# Designing a minibinder for a Paramecium ACB domain

Our target is an ACB domain-containing protein from Paramecium.

Target sequence: MSTVQERFDLVQKFIKSGNTGGKELDNSQKLQLYALFKQISEGPCKGSAPSKLKVVERAKYDAWKKLGSISKEKAQEQYIKVIEGVWPKWNEKAKL

Starting binder sequence: SQEEEDERLLKEGRIEVERMLKSGYSPTEIAEVFVRWLKKNRMSSDFISKIAYIHIQVFEANGVSEEAIQEAIKPFVFV

Structure prediction before any mutation:
């Protein structure tokens, strides 16, 4: 029963399709999805925080670090939930 | 040089952030203006981080809450 992985793959297809009906993620959602994707692909955040002078790099690091040691599966679930919050019918659009 | 031009732009940017804030613009409105300019001029990621840090410094110096500052600078991440 690998439904989370299968759903995650479908949500990636949906996002890549651009078929989003003109809705846009806000910047908080974009940052959260960035961090979740890093967790899914690379695991928990490693290394020390970048200098606070490197604002962009630090914001990305902090968002990823905040996820702690959540599993790949949990991160996929959270990613899907963010997308569902913006596009509740994303799954129907992904099949088109 | 590009480095000298960047330093000049950062100095002018600090003055402008402060002017806008004291004129009553919200931190979010100010950041949005700068983000549009950064995208239009295709500024480097290094410059984007520096100008974002200037926003943080000016906002802190003028009593903007940490929460408002963190929210305002998020658009710089996705320029």
């Amino acid at each position: 029963m690998s439904t989370v992985q299968e759903r995650f793959d479908l949500v990636q297809k949906f996002i890549k399709s651009g078929n989003t009906g003109g809705k846009e993620l806000d910047n908080s959602q974009k940052l959260q999805l960035y961090a979740l994707f890093k967790q899914i692909s690379e695991g928990p955040c490693k290394g020390s925080a970048p200098s606070k002078l490197k604002v962009v790099e630090r914001a990305k690091y902090d968002a990823w670090k905040k996820l702690g040691s959540i599993s790949k599966e949990k991160a996929q679930e959270q990613y899907i939930k963010v997308i569902e919050g913006v596009w509740p019918k994303w799954n129907e659009k992904a099949k088109l | 040089s590009q480095e000298e031009e960047d330093e000049r732009l950062l100095k002018e940017g600090r003055i402008e952030v402060e002017r806008m804030l004291k004129s009553g613009y919200s931190p979010t409105e100010i950041a949005e203006v700068f983000v549009r300019w950064l995208k239009k001029n295709r500024m480097s990621s290094d410059f984007i981080s520096k100008i974002a840090y200037i926003h943080i410094q000016v906002f802190e110096a003028n009593g903007v809450s940490e929460e408002a500052i963190q929210e305002a600078i998020k658009p710089f991440v996705f320029v």

Every structure and every effect on binding described here comes from computation, not from measurement in a laboratory.

## Helices 3 and 4 and the surrounding scaffold

We begin by changing K to Y at position 74 of the binder, and this candidate shows poorer predicted binding. In the starting design, this helix 4 lysine rests against the target's S28 and makes a hydrogen bond to it. With tyrosine, the complex has no reliable modelled arrangement. A rigid ring may fit badly where a slender, flexible chain can adapt. The starting design remains the current lead.

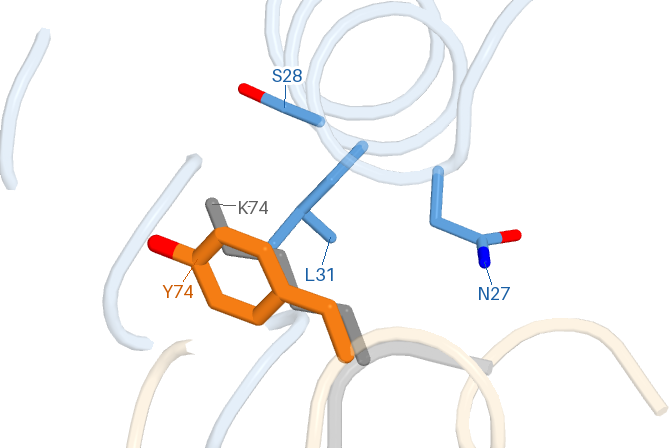
K to Y at position 74 near target N27, S28 and L31, with the old side chain gray, the new one orange and the target's residues blue. The close-ups each come from a single predicted structure, whose polar contacts are dashed; only those that persist from model to model count as bonds in the text.

Following two mutations, L to I at position 38 and S to L at position 45, predicted binding is greatly reduced. Neither original residue, in helix 2 and helix 3 respectively, keeps in contact with the target, yet the variant cannot be placed with confidence. The contacts don't tell us why, or which mutation is responsible.

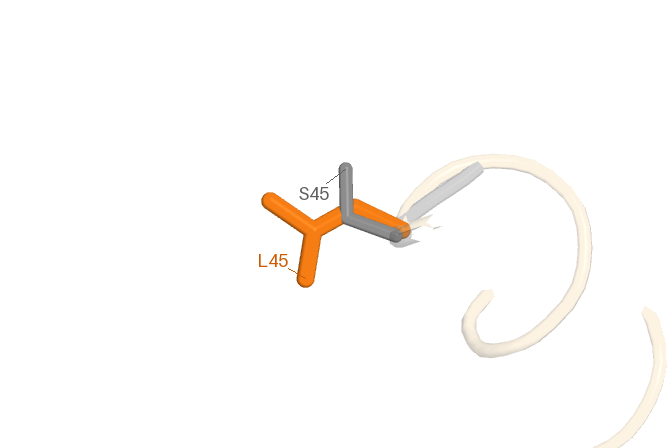
S to L at position 45, with the variant laid onto the earlier design's pose and no target residue close enough to draw.

Next to the current lead, the candidate with K to R at position 22 is predicted to bind about equally well. This swaps one positive side chain for another in helix 1, and neither has a lasting contact with the target. We keep lysine.

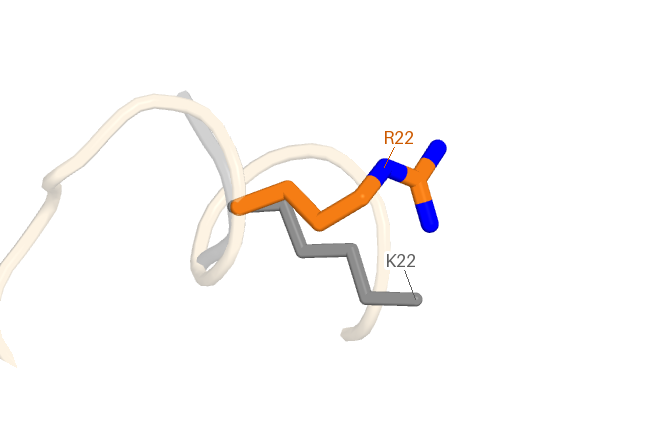
K to R at position 22, with no target residue close enough to draw.

Built into the current lead together, Y to H at position 53 and I to T at position 73 loosen predicted binding. The binder's Y53, on helix 3, lies against target K52, L53 and V55, while its I73, on helix 4, grazes V55. Afterward, the binding arrangement is uncertain. Both replacements are smaller and more polar, which may leave the target's nonpolar side chains poorly covered, but we cannot separate their effects.

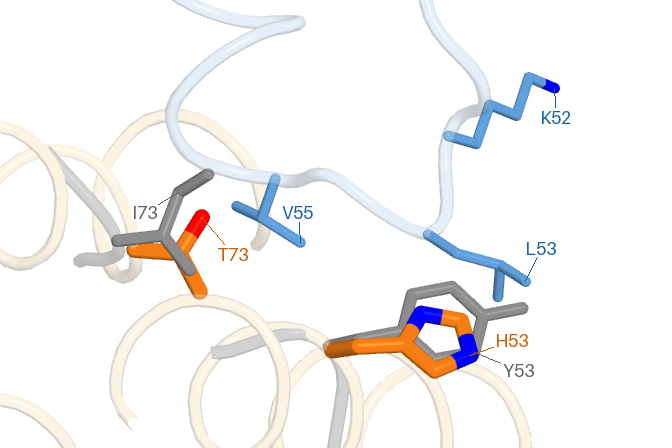
Y to H at position 53 and I to T at position 73, with target K52, L53 and V55.

With Y to V at position 25, the binder is expected to hold the target about as tightly. Neither the ring nor the smaller valine engages the target from this loop, and tyrosine stays.

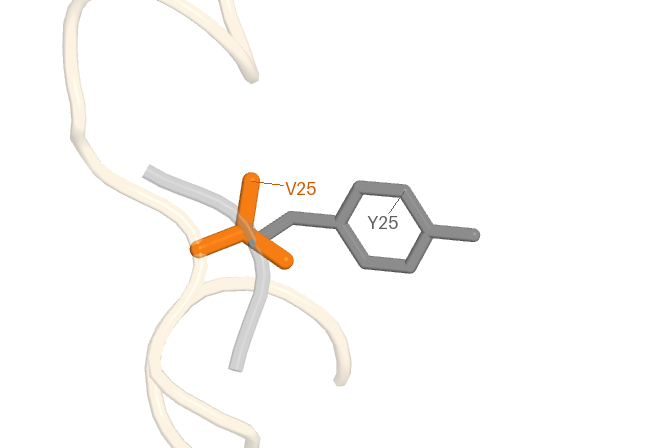
Y to V at position 25, with no target residue near enough to show.

The prediction for I to W at position 48 places it far below the current lead. This helix 3 isoleucine only brushes target V56, and the tryptophan variant finds no dependable position on the target. A light contact need not mean spare room: the large double ring may crowd the interface or the binder's own helices.

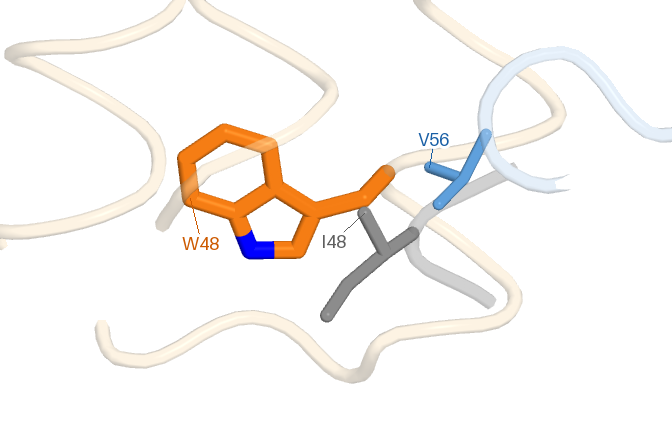
I to W at position 48, beside target V56.

## Helix 4 and its surroundings

The candidate with P to A at position 75 shows better predicted binding. Proline sits against target N27, whereas alanine hardly reaches it, so look at what happens elsewhere. The binder's E32 gains a hydrogen bond to N27, and its F78, already against target K30 and L31, now meets Y34 and K60 too. Proline constrains the backbone and lacks the amide hydrogen that helices use, so alanine plausibly lets the end of helix 4 settle and seat F78 more fully. This becomes the current lead.

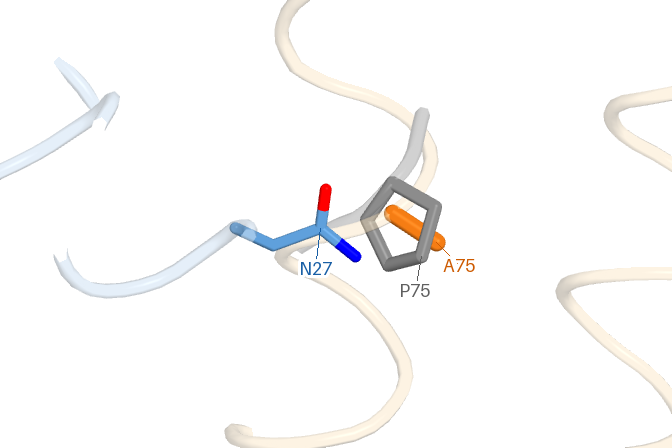
P to A at position 75, beside target N27.

Following E to A at position 12 and V to A at position 35, predicted binding is enhanced. These sites, in helices 1 and 2, make no sustained target contact before or after, so the interface offers no explanation. Alanine favors helices and might steady the fold, but we cannot credit either mutation alone. Both join A75 in the current lead.

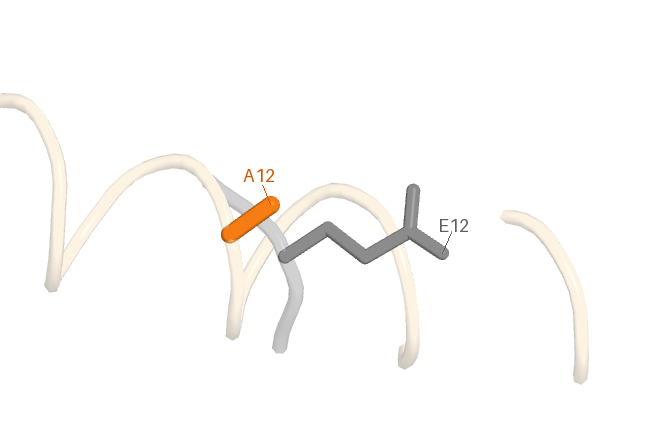
E to A at position 12, with no target residue close enough to draw.

Next to this updated lead, Y to V at position 25 gives about equal predicted binding. As before, the loop residue stays clear of the target in either form, and we leave it as tyrosine.

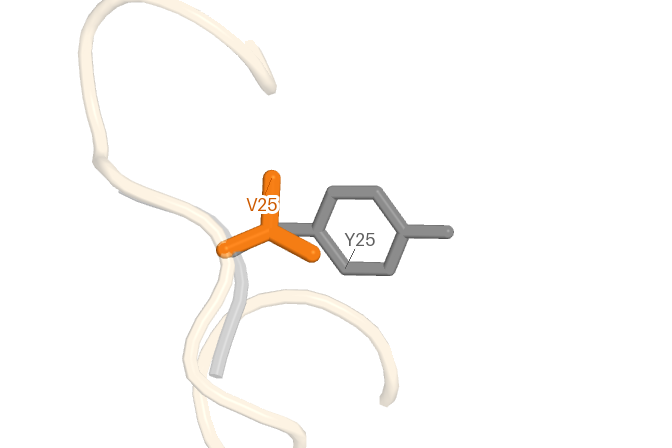
Y to V at position 25, with no target residue within drawing range.

Introduced together, E to Q at position 71 and I to P at position 73 loosen predicted binding considerably. In the current lead, E71 hydrogen-bonds to target S28; glutamine only skims it. Proline still sits against target V55, as isoleucine does, and the binder's V77 picks up target V56, but F78 loses Y34 and K60. A proline within helix 4 could distort it and displace F78, though the lost hydrogen bond may matter as well.

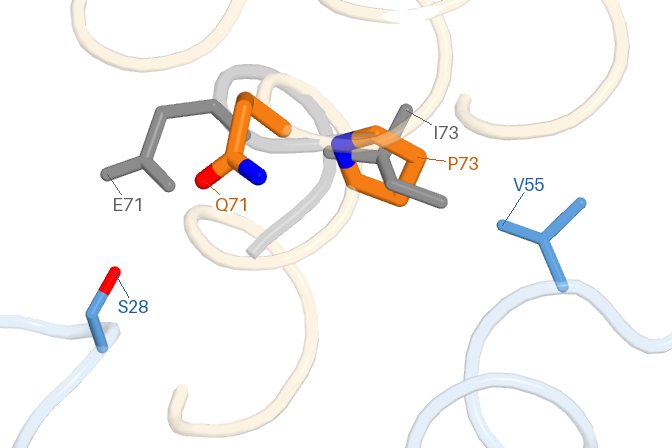
I to P at position 73 and E to Q at position 71, with target S28 and V55.

With E to A at position 32, the binder is predicted to bind about as tightly. By now this helix 2 glutamate makes only a glancing contact with target N27, and alanine makes no consistent one. Its earlier hydrogen bond therefore seems dispensable. The current lead is unchanged.

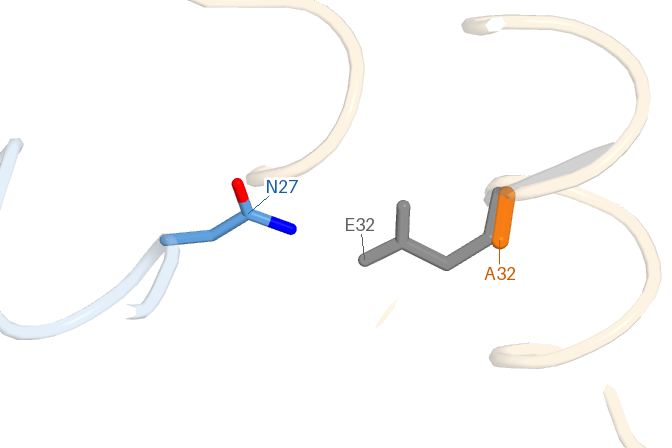
E to A at position 32, near target N27.

Modelling puts A to T at position 75 below the current lead. Both side chains just graze target N27, but with threonine the binder's F78 loses target K60. Threonine branches close to the backbone and suits a helix less well than alanine. Taken with proline, this suggests that position 75 acts through the shape of the helix and the placement of F78. Alanine stays.

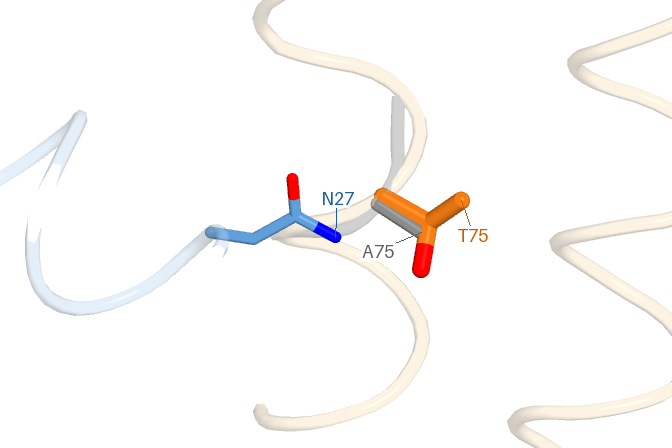
A to T at position 75, beside target N27.

## The terminal loop and helix 3

The candidate combining E to P at position 71 with F to M at position 78 shows much poorer predicted binding. Proline gives up the hydrogen bond to target S28. In the terminal loop, methionine keeps target K30 and L31 but misses Y34 and K60. The binder's I73 also leaves target V55, and its K74 leaves L31. Although the binder's S49 gains contacts with target K54, V56 and E57, these do not appear to offset a broad loosening along helix 4, to which either mutation could contribute.

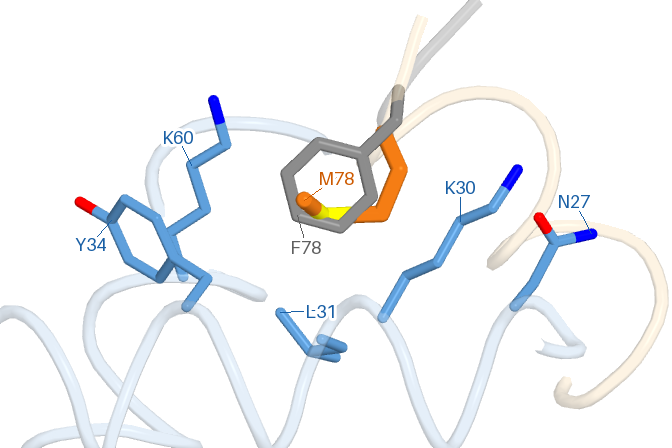
F to M at position 78, with target N27, K30, L31, Y34 and K60.

Following A to I at position 52 and F to H at position 78, predicted binding is sharply reduced. The small helix 3 alanine fits against target V55, and phenylalanine spans K30, L31, Y34 and K60. With both replaced, no trustworthy binding geometry emerges. Isoleucine may be too bulky for its site, histidine too polar for its own, or both.

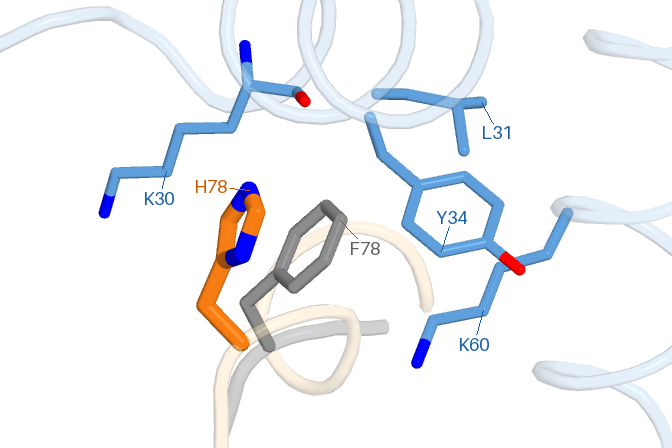
F to H at position 78, with target K30, L31, Y34 and K60.

Next to the current lead, the candidate with S to N at position 49 is predicted to bind better. In the lead, this helix 3 serine only brushes the target stretch from L53 to E57. Asparagine rests against K54 and makes hydrogen bonds to E57 and to the backbone of V55 and V56. Its amide reaches farther and can both donate and accept hydrogen bonds, which likely suits this spot, where a target loop enters a helix and backbone groups are available. We carry N49 forward in the current lead.

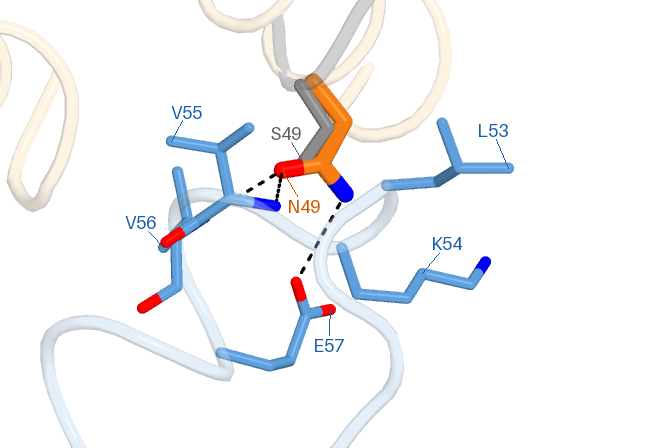
S to N at position 49, with target L53, K54, V55, V56 and E57.

Placed in that lead, Y to F at position 53 roughly preserves predicted binding. Removing the hydroxyl costs the contact with target K52, but the ring still covers L53 and V55. That nonpolar contact seems to be the part that counts. With no clear gain, we keep tyrosine.

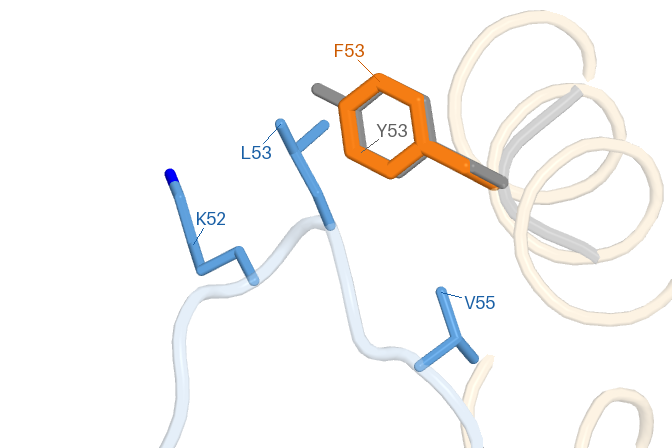
Y to F at position 53, with target K52, L53 and V55.

With F to V at position 78, the binder is expected to bind less tightly. Here we see this position changed on its own. Valine reaches only target K30, losing L31, Y34 and K60. Nonpolar character alone thus appears insufficient: it seems to take a broad ring to bridge the leucine, the tyrosine and the two lysines. Phenylalanine stays.

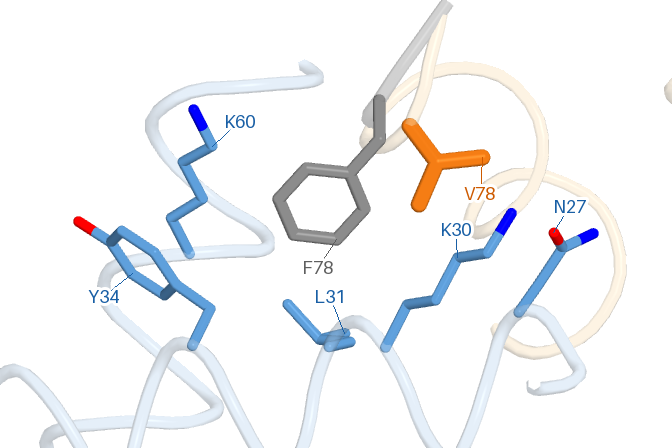
F to V at position 78, with target N27, K30, L31, Y34 and K60.

## The face opposite target S28

The prediction for K to Q at position 74 is about level with the current lead. Lysine lies along target N27, S28 and L31 and hydrogen-bonds to S28. Glutamine keeps S28 and L31 and bonds to the S28 backbone, while the binder's E71 loses its own bond to that serine. Recalling tyrosine, we can infer that a flexible polar chain matters more here than a positive charge. We retain lysine.

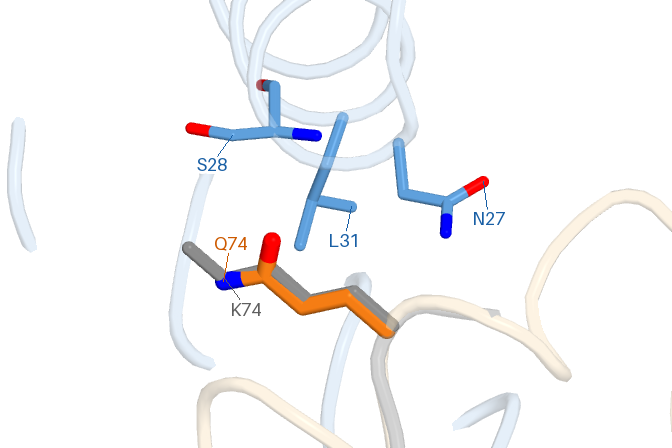
K to Q at position 74, with target N27, S28 and L31.

The candidate with K to E at position 74 and F to Q at position 78 shows far poorer predicted binding. Glutamate still lies along target N27, S28 and L31, but neither it nor the binder's E71 hydrogen-bonds to S28. Glutamine at 78 keeps only target K30, and the binder's E32 regains its bond to N27. The shrunken contact at 78 echoes valine, though we cannot apportion the loss between the two mutations, and we take neither.

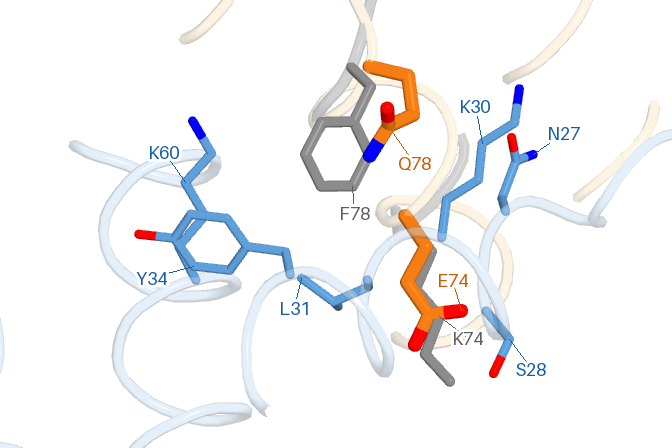
K to E at position 74 and F to Q at position 78, with target N27, S28, K30, L31, Y34 and K60.

## What this target wants

The best design overall carries E to A at position 12, V to A at position 35, S to N at position 49 and P to A at position 75. It is predicted to bind far better than the starting design, and its interface is modelled with confidence.

Final binder sequence: SQEEEDERLLKAGRIEVERMLKSGYSPTEIAEVFARWLKKNRMSSDFINKIAYIHIQVFEANGVSEEAIQEAIKAFVFV

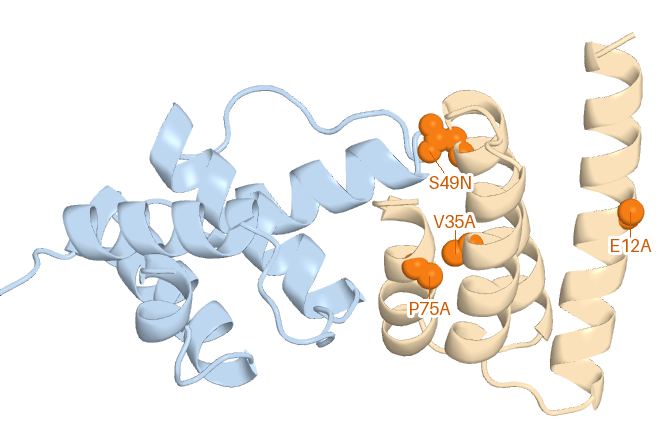
The whole final complex, with the target pale blue, the binder pale orange and the side chains that differ from the start as orange spheres.

The predictions favor a binder that covers two patches. At the first, target K52 to E57, they favor asparagine at binder position 49 for hydrogen bonds to the backbone and E57, and an aromatic ring at 53 over L53 and V55. The binder's A52, I56 and I73 complete a nonpolar cluster around target V55, although none of them is tested alone.

At the second patch, they favor phenylalanine at binder position 78, spanning target K30, L31, Y34 and K60, with V77 also against K60. Position 74 suits a flexible hydrogen bond donor, lysine or glutamine, facing target S28. The binder's E71 adds a bond there that seems expendable. Alanine is preferred at 75, apparently to help seat F78, and the alanine pair at 12 and 35 helps from outside the interface.

The predictions argue against bulky rings at 48 and 74, proline or threonine at 75, and a small side chain at 78. More tentatively, since these changes come in pairs, avoid proline elsewhere in helix 4, extra bulk at 52, smaller polar residues at 53 and 73, and polar or flexible substitutes for F78.